# Changing a minibinder against a Mn/Zn transporter ATPase

The target is the ATPase component of an ABC-type Mn/Zn transport system from Bombilactobacillus.

Target sequence: MKTPILIQAQNLRMQFDQQIVFQEVSFQIRQGDFFCIVGPNGSGKTTLIRLILGQMQPTAGQITRNLALDQMGYMPQFRNIATDYPLSTQAFIALKLIHNWQPWLTKTEKEQVATALQATRIWDKRKARLGRMSGGEKQRVYLAQAIVNQPQLLILDEPTASLDVHAKFQVMDVVQELNRAQTTVVFISHDPDLLAHYGTQQLDLTGGTK

Starting binder: EEMSEEEKLKKAELRAIAILIEYGGPATRKKAKKLRKKMGYDDEEVEVDESEEADITDEQIEKIAKEFLQ

The predicted pose of the binder on its target:
């Protein structure tokens, strides 16, 4: 039996005013995939993420999501966390759980936060202020927040772009462990070394067909 | 079973406060408990810590609640 399809896209076209960002884009993302979206800056990678998240409609074609939006985790490329940001690492991660309307955290929610901290190898820094952490540590905290509610699909937009080589592989090793534990990963990067090392399926947004 | 936008925001603020009570530093926790009491939830009286200042403002709590409410 084939694994379930979580995202299916057929002949997607996206256009802003007269600028076509991409067209004739088709793909499938199946449960358990490590699906890579590649292309240079400006090729529409972030636009495609927004289509997958349901944050915009395609100009043409169709995209189908076979999971609820609350089953998706998203780690955006840019997070503007100032040095004086007041929250601790664990408080920041817990904010993803804000939709539970009770004025206290349940035992299950506290366990989810602890599990996310352990899975991303940031447990020792759980009480540290997020704003004072290194770039690599911040990226692992953002990853922990994206996974705290145990999403079925995790979207990572250039999660290592600002990191040195060692920190890049620390983050990507965590991502690979999540994928091996059956989290579906959509990974957006222009870094060919990371793609060669980790990716199993790839969508290239580079305009090549004329 | 539909909540108003105002009621949704109030509940999101209470959740942010609950998170700050559970995970915040001493000054932040004390401020959050004081705010929860003002919103009608009973709490033990909070001893004022002599540390320099609260880590978070009322405005920041509202921004956090709005950001994560969607």

All structures and outcomes here are computed, and none has been measured in an experiment.

## Lys11, Arg15 and Ile19

Q: What happens when the binder's first helix gets phenylalanine in place of Lys11, valine in place of Arg15 and methionine in place of Ile19?

A: The variant ranks lower than the starting design, which remains the reference, and has no reliable pose. In the reference, Lys11 touches target Trp101, and Ile19 sits among target Ala91, Ala94, Leu95 and Leu105. Arg15 pairs with target Glu109 and hydrogen-bonds to the backbone at Leu97, Asn100, Gln102 and Trp104. Valine cannot reproduce that network, a plausible cause.

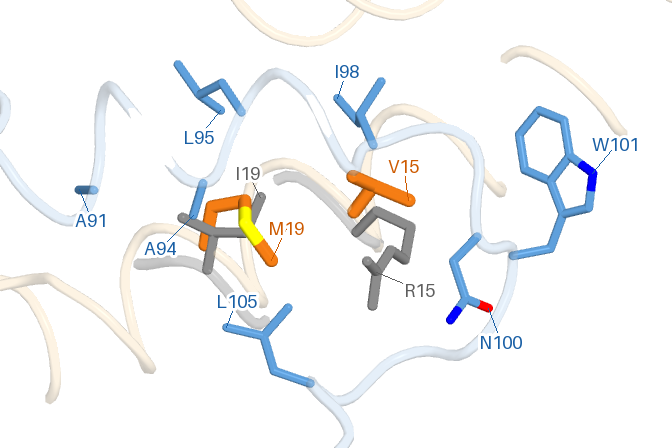
Valine for Arg15 and methionine for Ile19, laid onto the earlier pose near target Ala94, Ile98 and Trp101, with old side chains gray, new ones orange and target residues blue. These views use one predicted model apiece and draw its polar contacts as dashes; only those that persist from model to model count as bonds in the text.

## Tyr23 and Ile56

Q: How does the binder fare with leucine in place of Tyr23 and valine in place of Ile56?

A: Predicted binding is reduced, and the binder's placement becomes uncertain. Tyr23, in the first helix, lies against target Gln90, Ala91, Ala94, Leu105 and Val113, while loop residue Ile56 meets target Pro86. Both replacements are smaller and may leave these surfaces poorly covered.

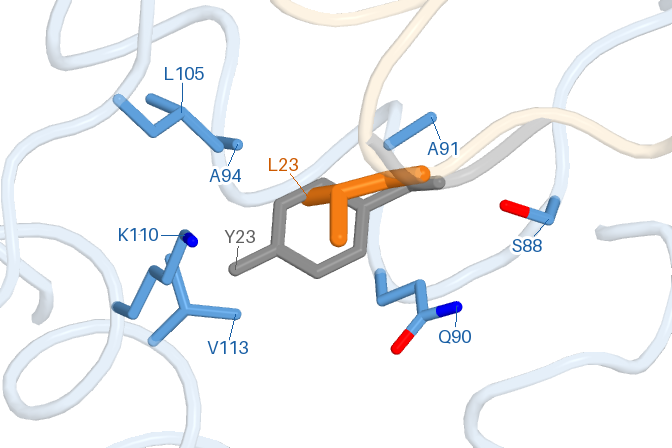
Leucine for Tyr23, with target Gln90, Ala91, Leu105 and Val113.

## Ala18 and Phe68

Q: What about isoleucine in place of Ala18 and tyrosine in place of Phe68?

A: This is a better predicted binder and becomes the reference. In the third helix, Tyr68 keeps the phenylalanine's contacts with target Leu95, Ile98 and Gln145, and trades a backbone hydrogen bond to His99 for a hydrogen bond to Gln145. A ring with a hydroxyl seems suited to this greasy patch with a polar edge. In the first helix, Ile18 reaches target Pro103 as well as Trp104. Binder Asp49 and Glu52 also gain contacts with target Lys127, so the credit cannot be assigned.

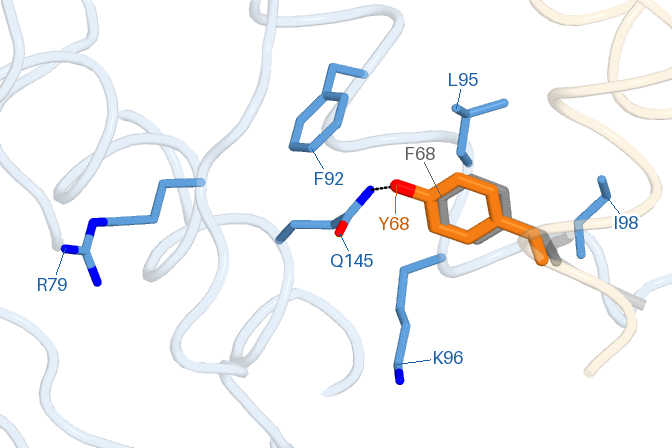
Tyrosine for Phe68, with target Leu95, Ile98 and Gln145.

## Arg15 and Ile56

Q: What follows from tyrosine in place of Arg15 and leucine in place of Ile56?

A: The variant ranks much lower, with no dependable pose. Tyrosine lacks the charge that pairs with target Glu109 and cannot bond to several backbone carbonyls at once. That may be the main loss, though the reshaped side chain beside target Pro86 could contribute.

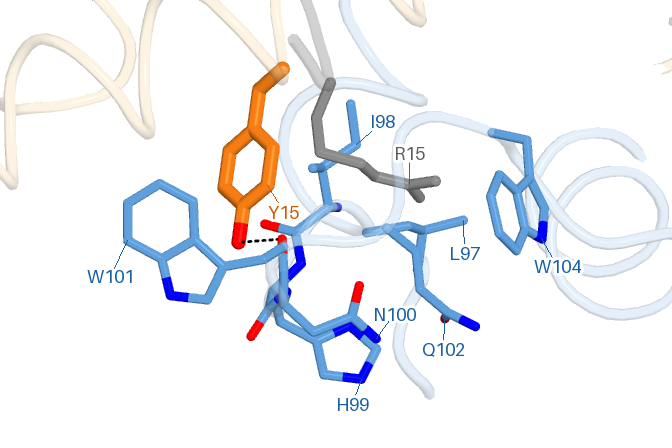
Tyrosine for Arg15, with the target stretch from Leu97 to Trp104.

## Ala16

Q: What does leucine in place of Ala16, in the first helix, do?

A: It is predicted to strengthen binding and is carried forward. Alanine only grazes target Ile98, whereas leucine brushes both Leu95 and Ile98. The longer side chain probably extends the hydrophobic interface, though such light contacts explain the gain only partly. Binder Tyr23 also regains a backbone hydrogen bond to target Ser88.

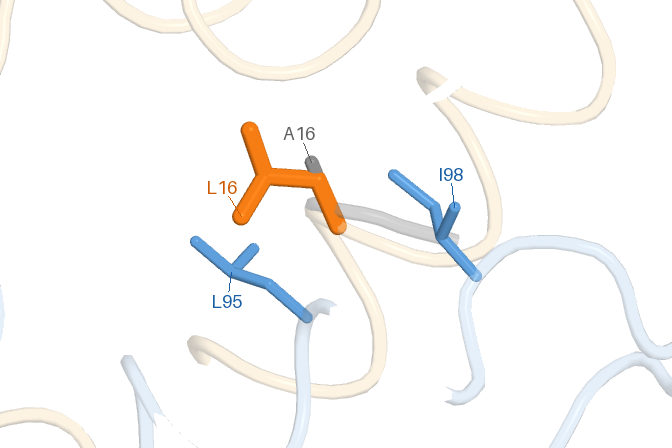
Leucine for Ala16, with target Leu95 and Ile98.

## Ile19, Asp49 and Asp55

Q: How do tryptophan in place of Ile19, asparagine in place of Asp49 and glutamate in place of Asp55 perform?

A: They come out far behind in the prediction, without a trustworthy pose. Of the binder's loop residues, Asp49 has no lasting contact in the reference and Asp55 only skims target Pro86. Suspicion therefore falls on tryptophan, which may be too bulky for the space against target Ala91 and Ala94.

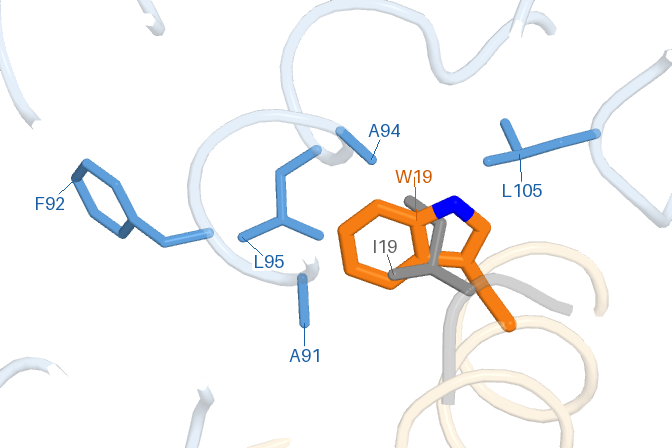
Tryptophan for Ile19, with target Ala91, Ala94, Leu95 and Leu105.

## Ile19 and Gln60

Q: And methionine in place of Ile19, with valine in place of Gln60?

A: Predicted binding is sharply reduced, and no clear pose emerges. Methionine is hydrophobic but longer and more flexible than isoleucine, so it may fit the same target hollow less snugly. Gln60 only brushes target Pro86, but valine favors helices less and could unsettle the binder's third helix.

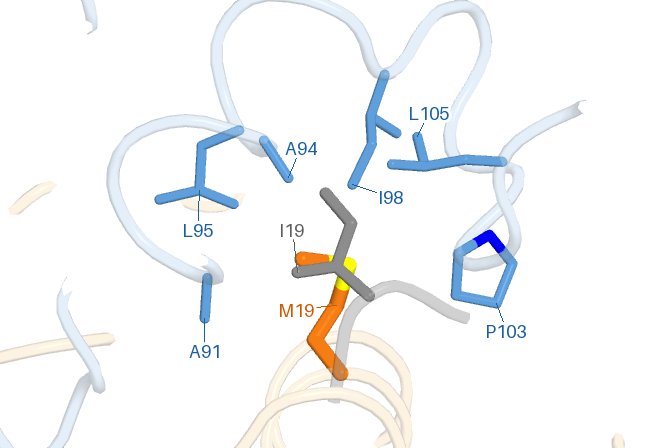
Methionine for Ile19, with target Ala91, Ala94, Leu95 and Leu105.

## Arg15, Glu52, Glu67 and Leu69

Q: What comes of glutamate in place of Arg15, glycine in place of Glu52, leucine in place of Glu67 and isoleucine in place of Leu69?

A: The result is a much poorer predicted binder that cannot be placed with confidence. Glu15 would bring negative charge toward target Glu109 and the backbone carbonyls that arginine satisfies. This is the likeliest cause, since the other replaced residues have little or no target contact.

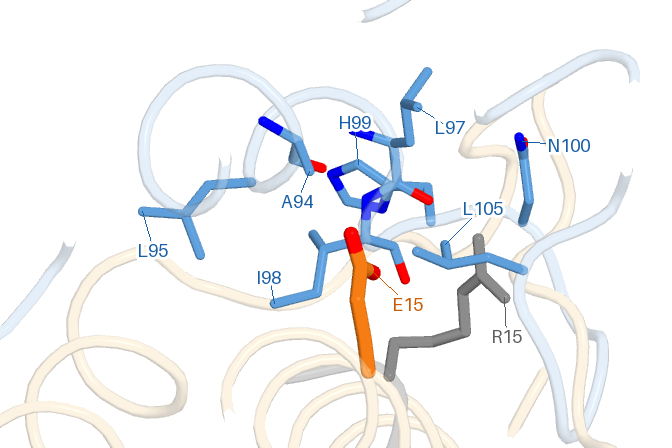
Glutamate for Arg15, laid onto the earlier pose near target Leu97, Ile98 and Asn100.

## Glu22, Gln60 and Leu69

Q: Where do aspartate in place of Glu22, valine in place of Gln60 and lysine in place of Leu69 leave the design?

A: It ranks far lower, and its pose is unresolved. Glu22, in the first helix, touches target Leu105 and forms a salt bridge with Lys110. Aspartate keeps the charge but may not reach. Valine at binder position 60 also features in the previous round with Ile19, so it is a suspect too.

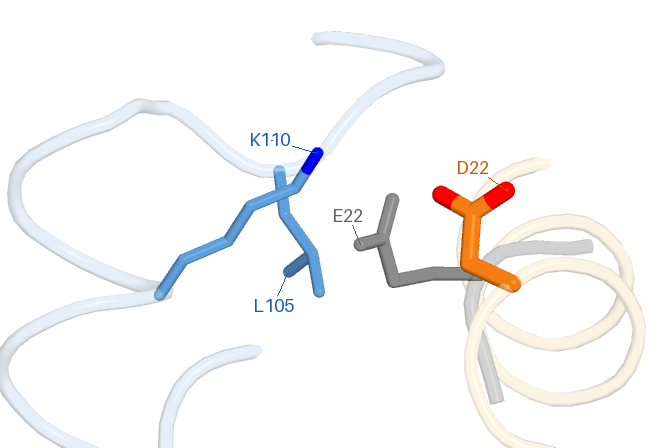
Aspartate for Glu22, with target Leu105 and Lys110.

## Glu45, Asp49, Glu53 and Gln60

Q: What is the effect of methionine in place of Glu45, proline in place of Asp49, serine in place of Glu53 and tyrosine in place of Gln60?

A: The set is predicted to weaken binding greatly and yields no reliable pose. The contacts do not explain this, as the binder's three loop acids have no persistent partners and Gln60 only grazes target Pro86. An altered loop shape or crowding by tyrosine is possible.

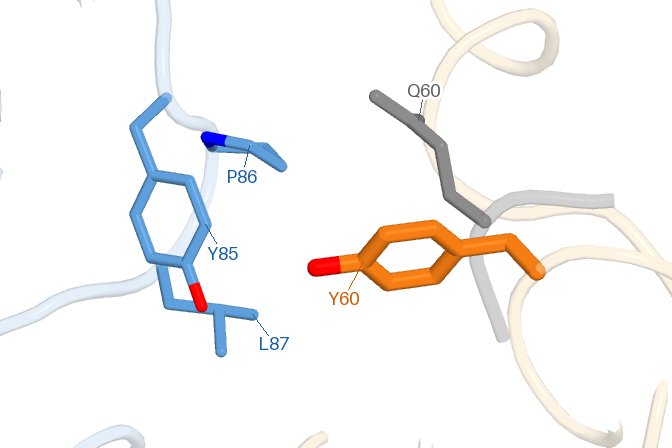
Tyrosine for Gln60, with target Tyr85, Pro86 and Leu87.

## Ile18, Lys31 and Lys33

Q: What happens with alanine in place of Ile18, alanine in place of Lys31 and valine in place of Lys33?

A: The variant comes out ahead in the prediction and is the new reference. Ala18 still touches target Pro103 and Trp104 but gives up Leu105, which suggests isoleucine's bulk is dispensable. Positions 31 and 33, in the binder's second helix, have no stable target contact before or after. The contacts leave the gain unexplained.

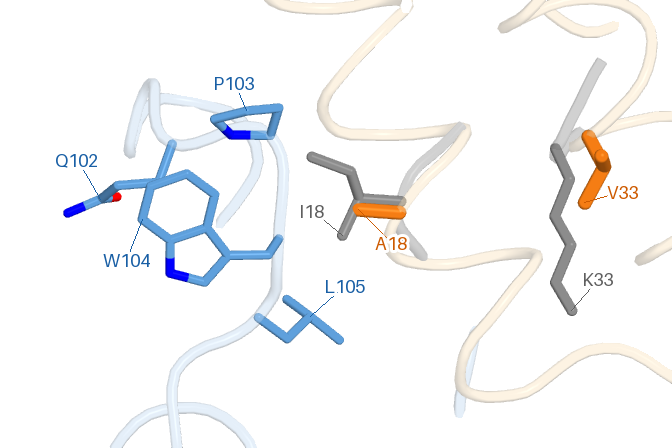
Alanine for Ile18 and valine for Lys33, with target Pro103, Trp104 and Leu105.

## Leu20

Q: How does phenylalanine in place of Leu20, in the first helix, fare?

A: It ranks much lower. The ring rests against target Leu87, which leucine only brushes, but binder Ile64 loses its own contact with Leu87. The larger side chain may disturb how the binder's first and third helices share this surface.

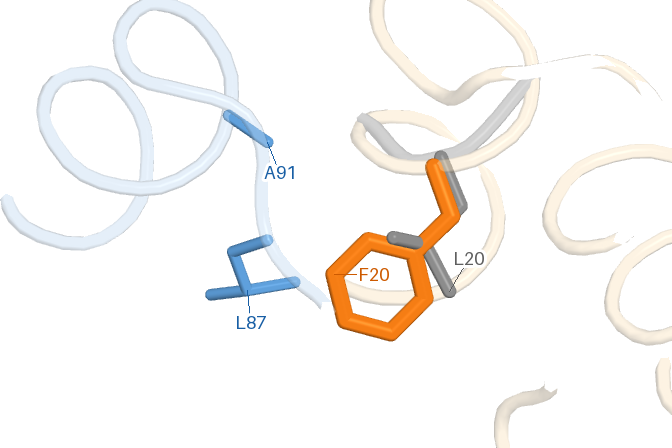
Phenylalanine for Leu20, with target Leu87 and Ala91.

## Ile17, Ala18, Thr28 and Lys63

Q: What about glycine in place of both Ile17 and Ala18, asparagine in place of Thr28 and glutamate in place of Lys63?

A: Predicted binding is improved, and all four changes enter the reference. Asn28, in the second helix, hydrogen-bonds to the backbone of target Pro86, where threonine has no lasting contact. Gly18 only skims target Pro103, while binder Arg36 gains a bond to that proline's backbone and Tyr41 regains contact with it. Removing side chains may let these neighbors approach, although glycine usually destabilizes helices. Positions 17 and 63 make no regular target contact, and no change is isolated.

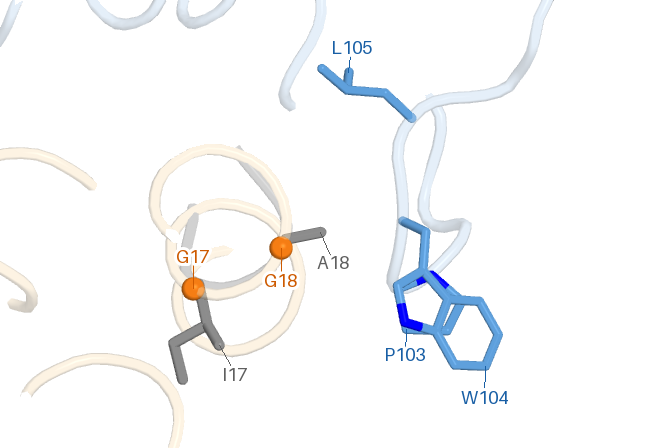
Glycine for Ala18 and Ile17, with target Pro103, Trp104 and Leu105.

## Met3, Arg15 and Tyr23

Q: What results from phenylalanine in place of Met3, glutamine in place of Arg15 and leucine in place of Tyr23?

A: This is a far poorer predicted binder. Gln15 hydrogen-bonds to target Asn100 and Gln102, but loses the Glu109 salt bridge and the backbone bonds to Leu97 and Trp104. Leu23 no longer reaches target Ala94 or Val113, and Phe3, near the binder's start, lacks methionine's contact with target Trp101. Each loss may contribute.

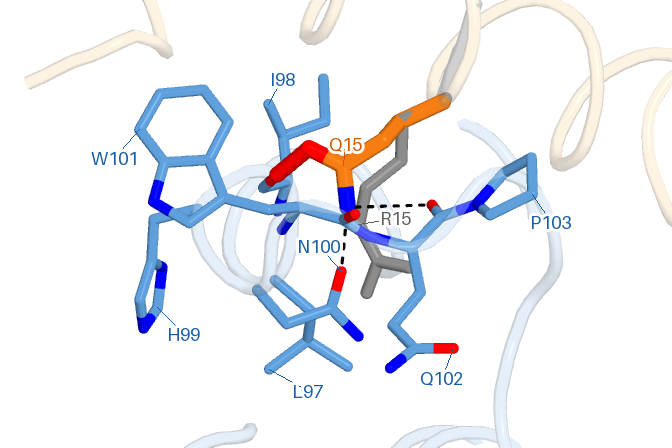
Glutamine for Arg15, with target Ile98, Asn100, Trp101 and Gln102.

## Lys11 and Asp43

Q: How do isoleucine in place of Lys11 and tyrosine in place of Asp43 compare?

A: They come out behind in the prediction. Ile11 still meets target Trp101, but binder Lys8 and Arg15 lose touch with that ring. In the loop, Tyr43 lacks aspartate's light contact with target Trp104, and binder Tyr41 also parts from it. Poorer coverage of both tryptophans may be the reason.

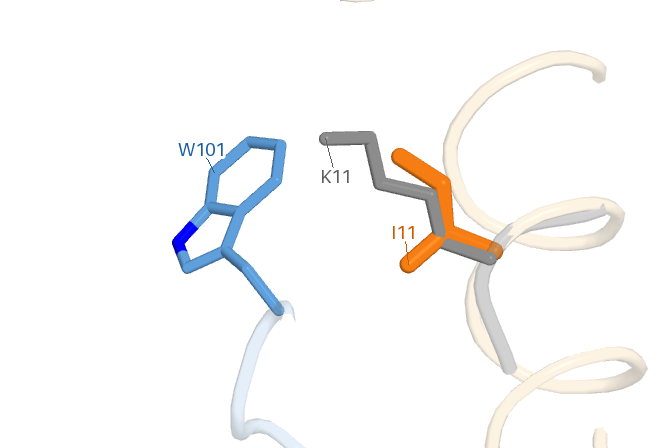
Isoleucine for Lys11, with target Trp101.

## Lys8

Q: What does arginine in place of Lys8, in the first helix, do?

A: Predicted binding is essentially unchanged, so the reference keeps lysine. Either long, basic side chain lies against target Trp101. Binder Arg15 loses its Trp101 contact but regains a bond to the backbone of target Asn100, perhaps an even trade.

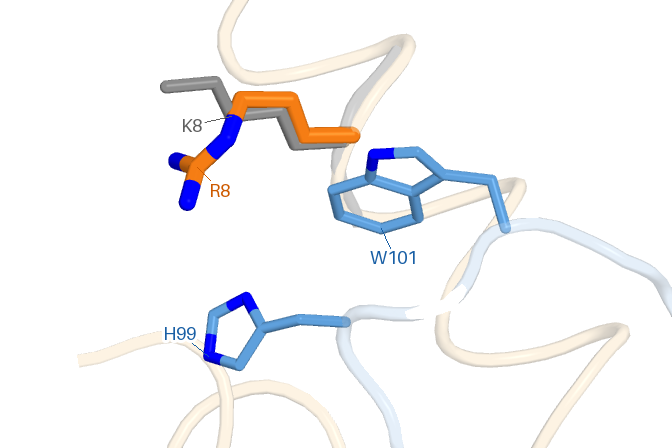
Arginine for Lys8, with target His99 and Trp101.

## Lys11, Gly18, Ser51 and Leu69

Q: What follows from arginine in place of Lys11, alanine in place of Gly18, aspartate in place of Ser51 and alanine in place of Leu69?

A: The variant ranks about level, and the reference stands. Arg11 leaves target Trp101 and hydrogen-bonds to the backbone of His99. Ala69 gives up leucine's His99 bond and Trp101 contact, Ala18 touches target Trp104, and loop position 51 remains without a partner. Gains and losses appear to balance.

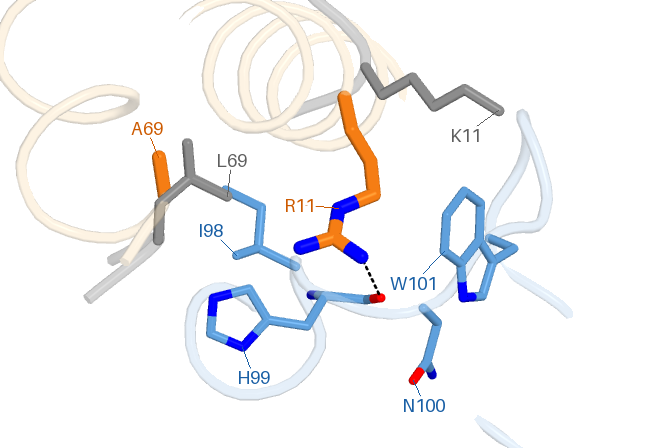
Arginine for Lys11 and alanine for Leu69, with target His99, Asn100 and Trp101.

## The resulting design

The best design overall comes from the round that introduces Asn28. It carries Leu16, Gly17, Gly18, Asn28, Ala31, Val33, Glu63 and Tyr68, ranks far higher than the start and has a confidently predicted interface.

Final binder: EEMSEEEKLKKAELRLGGILIEYGGPANRKAAVKLRKKMGYDDEEVEVDESEEADITDEQIEEIAKEYLQ

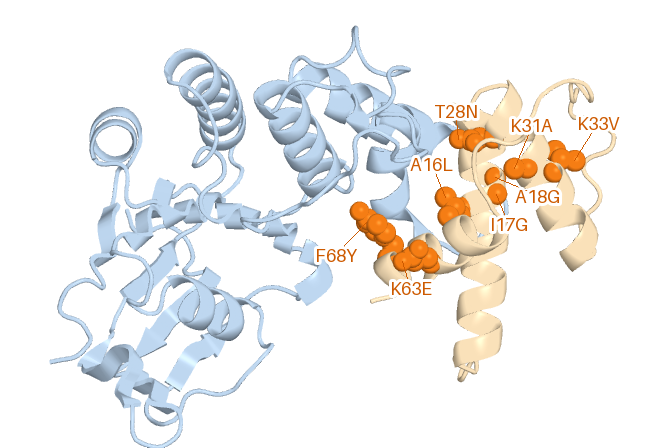
The final complex, with the target pale blue, the binder pale orange and side chains that differ from the start as orange spheres.

## What the target wants

The predictions favor a first helix that presents Arg15 to the target's Leu97 to Trp104 backbone and Glu109, Ile19 to the hollow at Ala91 and Ala94, Glu22 to Lys110, and Tyr23 to the surface reaching Val113. Every variant altering these binder residues ranks lower, though none is changed alone.

Around this core, they favor hydrophobic cover for target Leu87, Leu95 and Ile98 from binder Leu16, Ile64 and Tyr68, with leucine at 16 supported by a change made alone. The best design also has a small residue at 18, Asn28 bonding to target Pro86, and long side chains around target Trp101, where lysine or arginine serves at binder position 8.

The predictions argue against losing the positive charge at binder position 15, shortening 22 or 23, or putting bulky rings at 19 or 20. Phenylalanine at 20 shows that a closer contact can still give a poorer predicted binder.